Minibinder designs against an HTH arsR-type domain-containing protein

The binder covers a largely helical surface of an HTH arsR-type domain-containing protein from Bacteriovoracales, where leucines and phenylalanines lie among charged and polar side chains. Every structure and binding effect described here is computed rather than measured.

Target sequence: MKKNEKEELALIFKTLSNPIRLTMLEHIATCENSCHKHNISELAKLCEVDFSVVSRHLKALKDANILSSTKHKNDVLYTVSSTILKRRLESFLKLF

Starting binder, 85 residues: GSSSSEDEEFDFFLKFAKEAFREAKKRVEKYSSNKEILKVAREAAEEVGKKYRKEFSENFPGFKKLFEYAVEGYPGVVLILLRKS

In silico complex, binder last:
């Protein structure tokens, strides 16, 4: 396995080792089509932290390619990066 | 390139990850919620992690942190792989 692939995989696991980030990930994954446009305020309430803490965790999840974001009017919507991330994890872990 | 000891450490990490995934997949039902998937995955990672923790500590004493990242981050990896959309 190449060095950059090892680093990518290690970053994913390190990023997911935070319980607040796991709570955010579960919420985003569950609410994809039923959640409101303002995920930050819902996440802040859910995790009992302020908006700046949520913003830092969302950035970390995005930088690890676990979440994707899109602009929708004045808001940023976060979604779980799906097919590409799933295939990369399956390949890294040799699950096939 | 990387040294053979780095490759051995990462292969050991992969061995843990593959076994923990197989265990989590056995426990996850077709209609499990994402919250239940995280719970089952955490339980599987902790159980399989107990099996490997002594071996990691003895063979890779400087890499205890990487192993704990693997155990703690694994429920999120399982969620990504098995989540219901």
């Amino acid at each position: 396995m190449k060095k950059n692939e090892k680093e990518e995989l290690a970053l994913i696991f390190k990023t997911l080792s935070n319980p607040i980030r796991l709570t955010m990930l579960e919420h985003i994954a569950t609410c994809e089509n039923s959640c409101h446009k303002h995920n930050i305020s819902e996440l802040a309430k859910l995790c009992e932290v302020d908006f700046s803490v949520v913003s830092r965790h969302l950035k970390a999840l995005k930088d690890a390619n676990i979440l994707s974001s899109t602009k929708h009017k004045n808001d940023v919507l976060y979604t779980v990066s799906s097919t590409i991330l799933k295939r990369r994890l399956e390949s890294f872990l040799k699950l096939f | 390139g990387s040294s053979s000891s780095e490759d051995e450490e990462f292969d050991f990490f992969l061995k843990f990850a593959k076994e923990a995934f197989r265990e989590a997949k056995k426990r996850v039902e077709k209609y499990s919620s994402n919250k239940e998937i995280l719970k089952v995955a955490r339980e599987a990672a902790e159980e399989v992690g107990k099996k490997y923790r002594k071996e990691f500590s003895e063979n890779f004493p400087g890499f205890k942190k990487l192993f704990e990242y693997a155990v703690e981050g694994y429920p999120g990896v399982v969620l990504i792989l098995l989540r219901k959309s």

The binder's third helix lies along target F13, L25 and L89. Its first helix reaches both ends of the target chain, and its second meets target E26 and T30. Mutations always refer to the binder. Each design is made from the running best and compared with it, beginning with the starting sequence.

Design 1. K35S+A70G changes residues that only graze the target, K35 in the second helix at E26 and A70 in the third at F13. The predicted effect is negative. The binder shifts, S35 has no stable contact, and G70 brushes target S17 and L22. Glycine may loosen the helix, but the mutations cannot be judged separately.

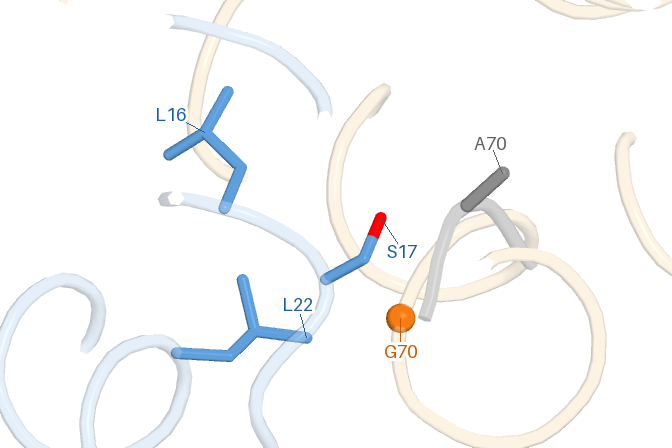
A70G near target L16, S17 and L22, with the old binder laid onto the new pose (old side chain gray, new orange, target residues blue). Each close-up shows one of several predicted models, with close polar atoms joined by dashes; only those that persist from model to model count as bonds in the text.

Design 2. G73V adds a side chain where the third helix skims target F13, L16 and S17. The predicted effect is strongly negative, and the binder can no longer be placed reliably. The backbone probably passes too close to the target to accommodate a branched valine.

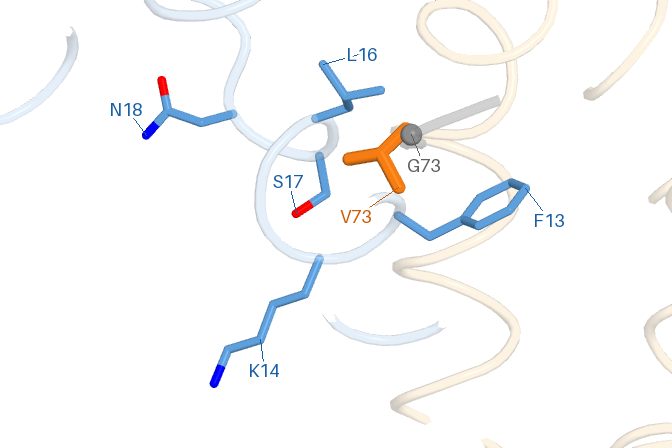
G73V laid onto the earlier pose, with target F13, K14, L16, S17 and N18.

Design 3. L38M replaces a second-helix leucine resting against target E26. Here the predicted effect is positive, and this becomes the running best. M38 keeps E26 and also reaches target L22, probably because its longer, flexible chain can extend to that nonpolar neighbor.

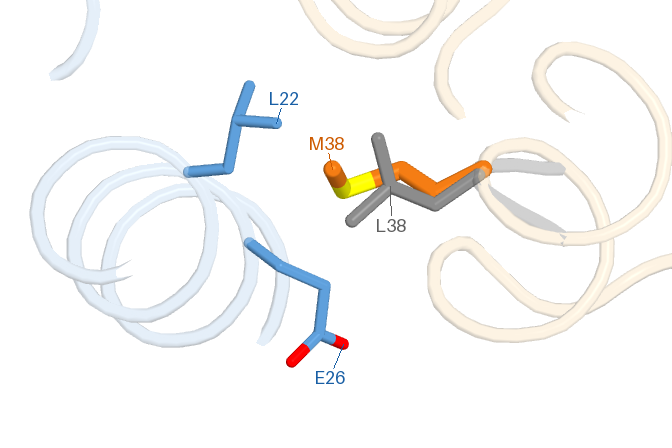
L38M with target L22 and E26.

Design 4. E72K reverses the charge of a third-helix residue lying against target S17. A large negative effect is predicted. The binder sits differently, and K72 has no lasting partner. No salt bridge was there to break, so the cause may be the changed placement more than the charge itself.

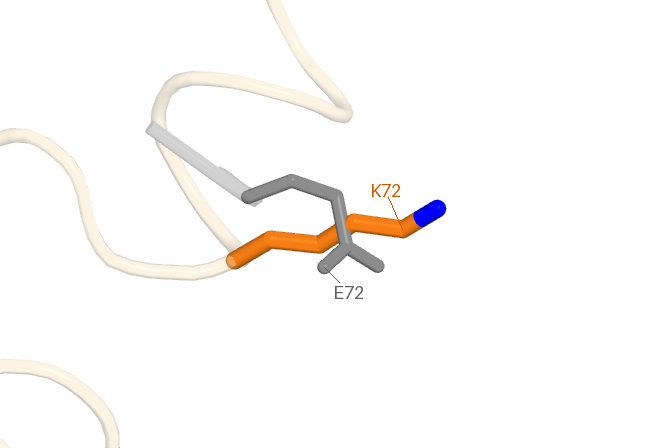
E72K with the old binder laid onto the new pose and no target residue close enough to draw.

Design 5. S2L+E72K repeats that reversal beside target S17 and replaces a serine in the binder's opening loop that grazes target K6. The predicted effect is negative, though less severe than with E72K alone. The pose again changes, K72 lacks a stable contact, and L2 brushes target E7. That faint touch hardly explains the smaller penalty.

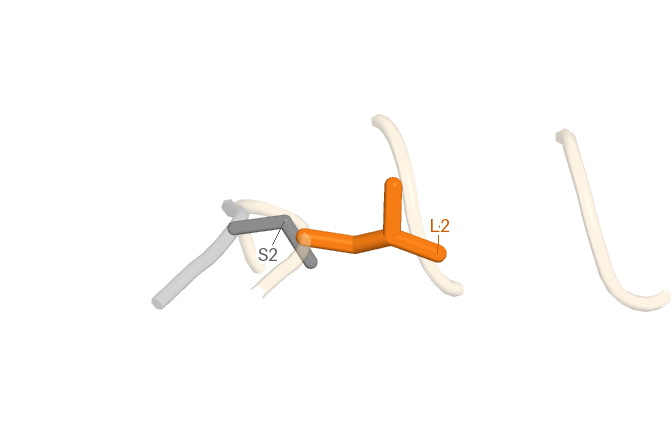
S2L with the old binder laid onto the new pose and no target residue within drawing range.

Design 6. L14M alters a first-helix leucine that contacts target M1. Its predicted effect is sharply negative. M14 now lies against target L9, F13 and F92, but in a different pose. These nonpolar contacts probably come at the expense of the fit elsewhere.

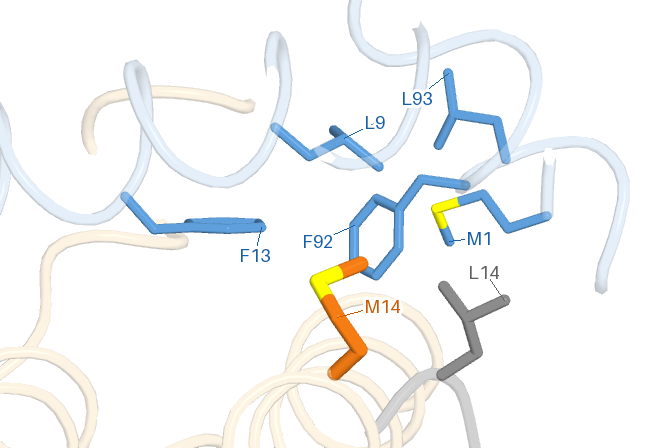
L14M with target M1, L9, F13, F92 and L93.

Design 7. Y69T removes a third-helix ring that leans on target F13 and K14. The predicted effect is neutral, and the running best stands. T69 keeps only K14, while binder F13 loses target L9. The ring's packing appears to contribute little.

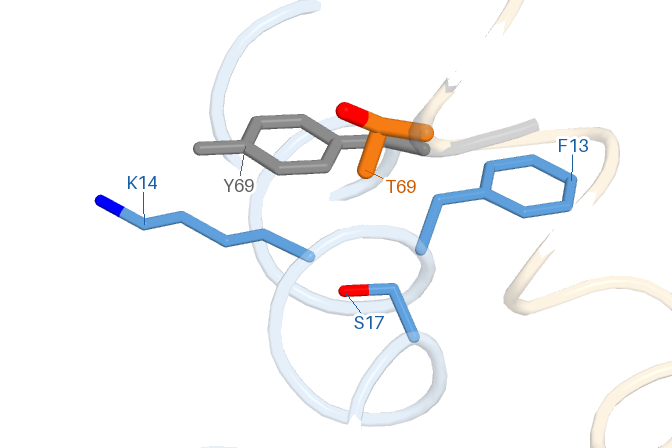
Y69T with target F13, K14 and S17.

Design 8. M38R+G76R replaces the methionine on target L22 and E26 and a third-helix glycine that skims target L16, L22 and L25. The pair has a strongly negative predicted effect. No dependable pose emerges. A bulky, charged arginine at 76 would plausibly crowd the leucines, though R38 may share the responsibility.

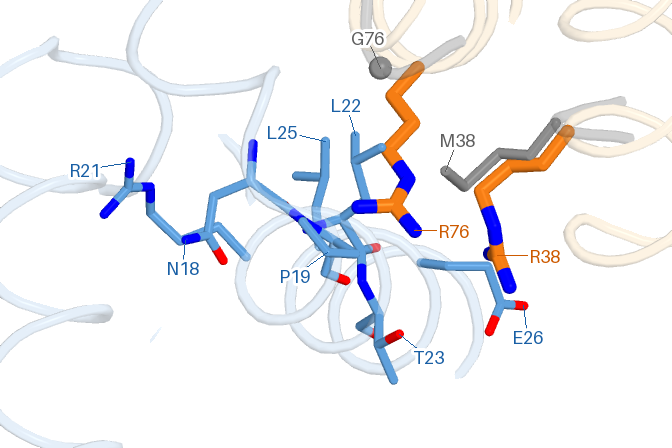
G76R and M38R laid onto the earlier pose, with target N18, P19, R21, L22, T23, L25 and E26.

Design 9. S2L+Y74M changes the loop serine near target K6 and a third-helix tyrosine against target F13. Together they have a positive predicted effect and join L38M in the running best. L2 makes no stable contact, while M74 stays on target F13. Binder I80 gains packing against target L25, although binder F13 loses target L9 and binder K18 approaches the like charge of target K94. Flexible methionine may let the helix settle better, but neither mutation is tested alone.

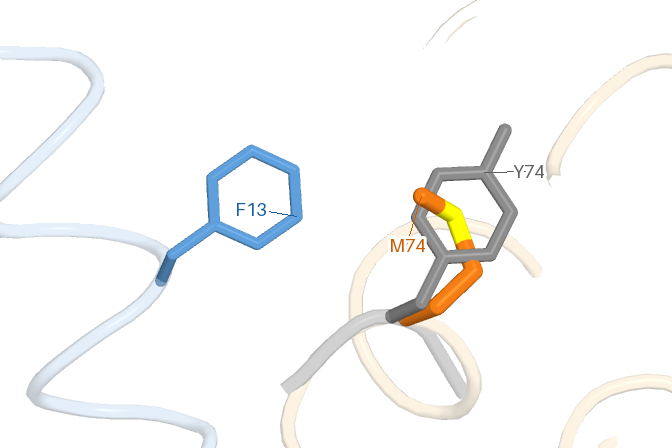
Y74M with target F13.

Design 10. Y69D+L79M changes two third-helix residues: Y69, now against target F13, K14 and S17, and L79, against target L25 and E26. The predicted effect is negligible, so neither is kept. D69 retains the tyrosine's partners, while M79 keeps E26 and trades L25 for target A29. Both positions seem tolerant, unless opposing effects cancel.

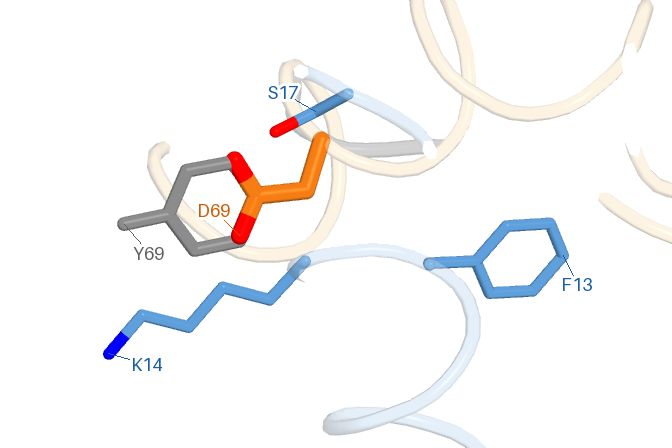
Y69D with target F13, K14 and S17.

Design 11. D7A removes a first-helix acid that forms a salt bridge with target K6. Predicted binding is essentially unchanged, as is the running best. A7 only brushes the lysine. The bridge is probably worth little, as is common when water competes for both charges.

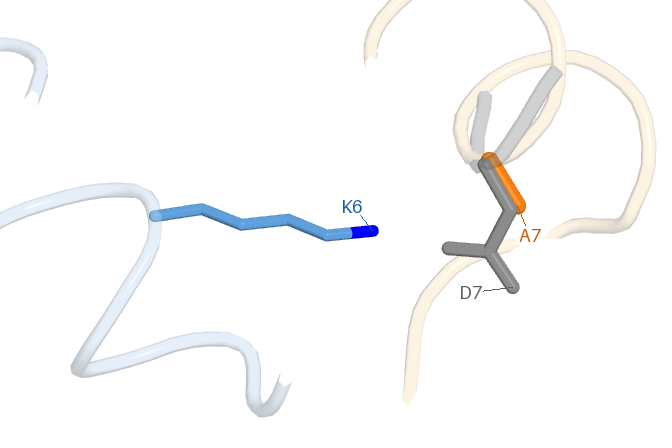
D7A with target K6.

Design 12. D7E lengthens the same acid paired with target K6. The predicted effect is again neutral, and D7 stays. Despite keeping the charge, E7 makes only a glancing contact, further suggesting that the bridge is dispensable.

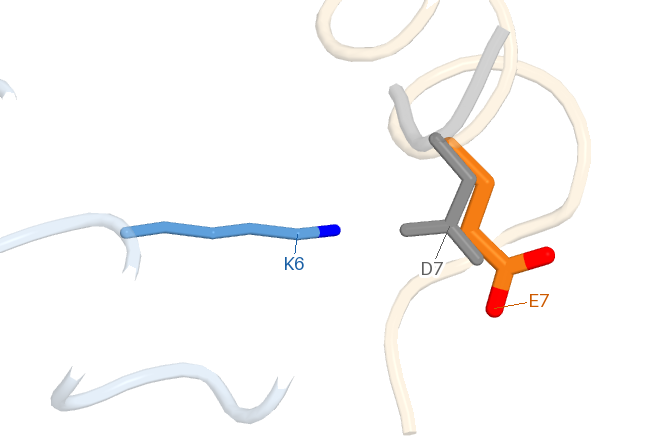
D7E with target K6.

Design 13. A70G+R83P changes A70, now packed against target F13, and R83 in the binder's closing loop. This arginine forms a salt bridge with target E32, rests on target V80 and hydrogen-bonds to target S82. The predicted effect comes out negative. G70 only grazes target F13, P83 holds no partner, and binder K18 leaves target L93 and K94. Losing the arginine's interactions is a likely cause, though the glycine may contribute.

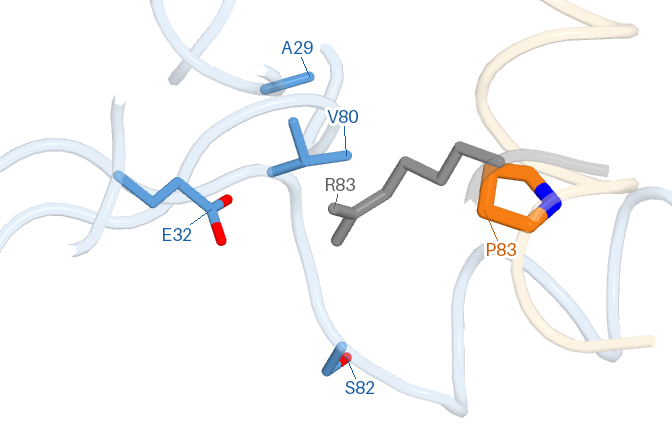
R83P with target A29, E32, V80 and S82.

Design 14. A70G+E72K revisits the alanine on target F13 and the glutamate on target S17. On this background the predicted effect is neutral, and the pair is not adopted. G70 touches target F13 lightly, K72 stays on S17, and binder K18 moves away from the charge of target K94. The earlier E72K penalties therefore seem tied to context and pose. Tolerance of G70 here also points toward R83P in design 13, without proving it responsible.

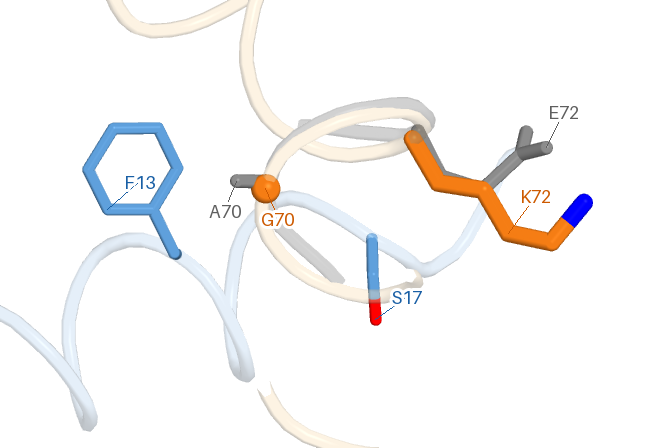
E72K and A70G with target F13 and S17.

Design 15. F21Y+G76S adds a hydroxyl to a first-helix ring on target L95, and a side chain to the glycine near target L16, L22 and L25. The predicted effect is negative and large. Y21 keeps L95 and S76 presses against L16, but binder L14 loses target M1, binder M74 loses target F13, and binder N34 no longer hydrogen-bonds to target T30. As in design 8, filling the space at 76 may disturb the fit, although F21Y could also be costly.

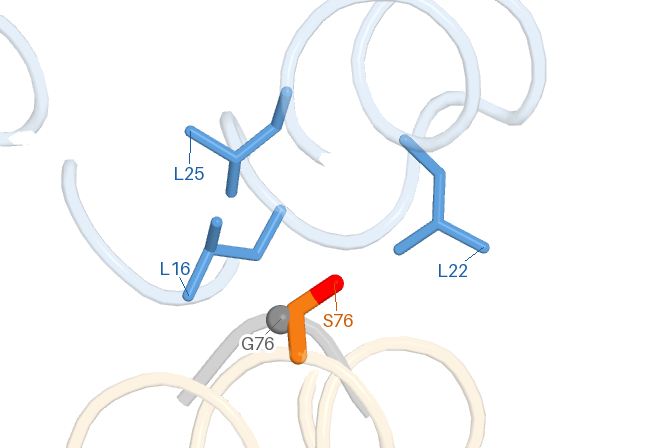
G76S with target L16, L22 and L25.

Design 16. M38E+L81F replaces the methionine on target L22 and E26 and a third-helix leucine against target K86, L89 and E90. A negative effect is predicted. E38 keeps both neighbors but brings its charge close to that of E26, while F81 retains only E90. Binder R83 gains packing and a backbone hydrogen bond at target A29, but binder K18 loses target K94 and binder L79 loses target L25. Repulsion and a poorly fitting ring are both plausible causes.

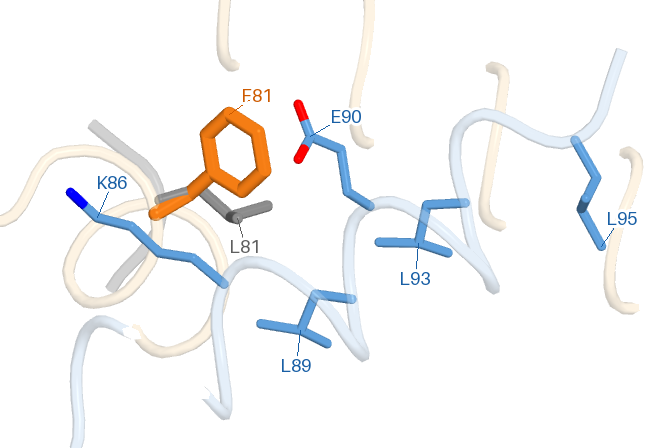
L81F with target K86, L89, E90, L93 and L95.

Design 17. D7G+R42M removes the acid paired with target K6 and a second-helix arginine that grazes target L22. The predicted effect amounts to no real change, and the running best remains. G7 brushes K6 and M42 finds no stable partner. Binder K35 gains target E26 as binder I80 loses target L25. Both mutated positions appear peripheral.

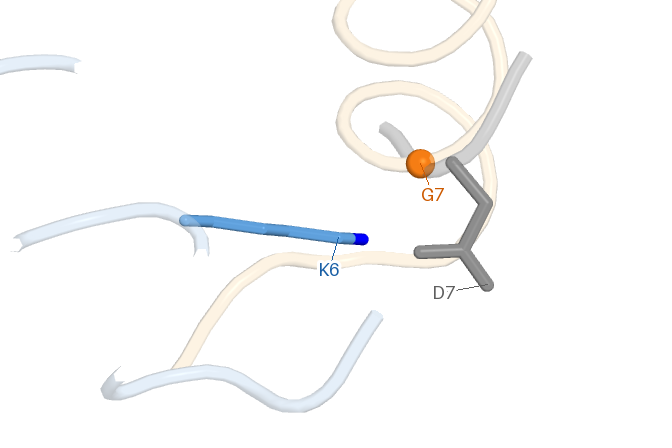
D7G with target K6.

The best design overall is design 9, carrying S2L+L38M+Y74M, with a confidently modelled interface and a strongly positive predicted effect relative to the start.

Final sequence: GLSSSEDEEFDFFLKFAKEAFREAKKRVEKYSSNKEIMKVAREAAEEVGKKYRKEFSENFPGFKKLFEYAVEGMPGVVLILLRKS

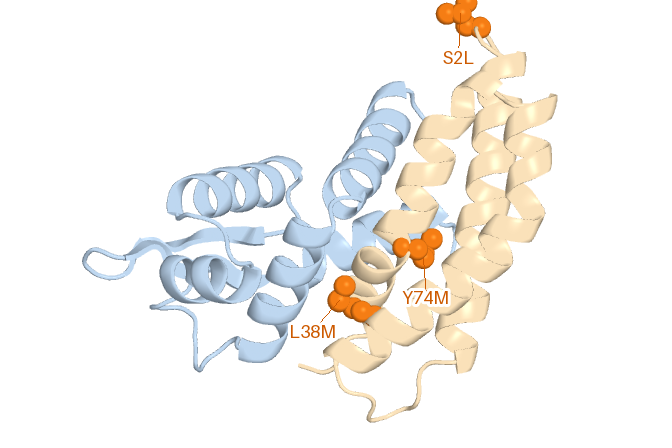
The final complex, with the target pale blue, the binder pale orange and side chains that differ from the start as orange spheres.

The predictions favor a close-fitting, mostly nonpolar third helix. Binder A70, M74 and V77 cover target F13, while V77, L79, I80 and L81 cover target L25, L85 and L89. V77 and I80 were never varied, so their role is inferred from contacts. The models favor glycine at binder 73 and probably at 76, although 76 was changed only alongside other mutations.

Around that helix, the best-supported gain is methionine at binder 38, spanning target L22 and E26. The predictions also favor keeping binder L14 on target M1 and, less certainly, F21 on target L95, leucine at 81, and R83 reaching target E32 and S82. Binder positions 7 and 69 accept varied side chains, while lysine at 72 depends on context. The modelled results argue against bulk at the close-approaching glycines, tentatively against charge at 38, and against extra nonpolar contacts that come with a displaced binder.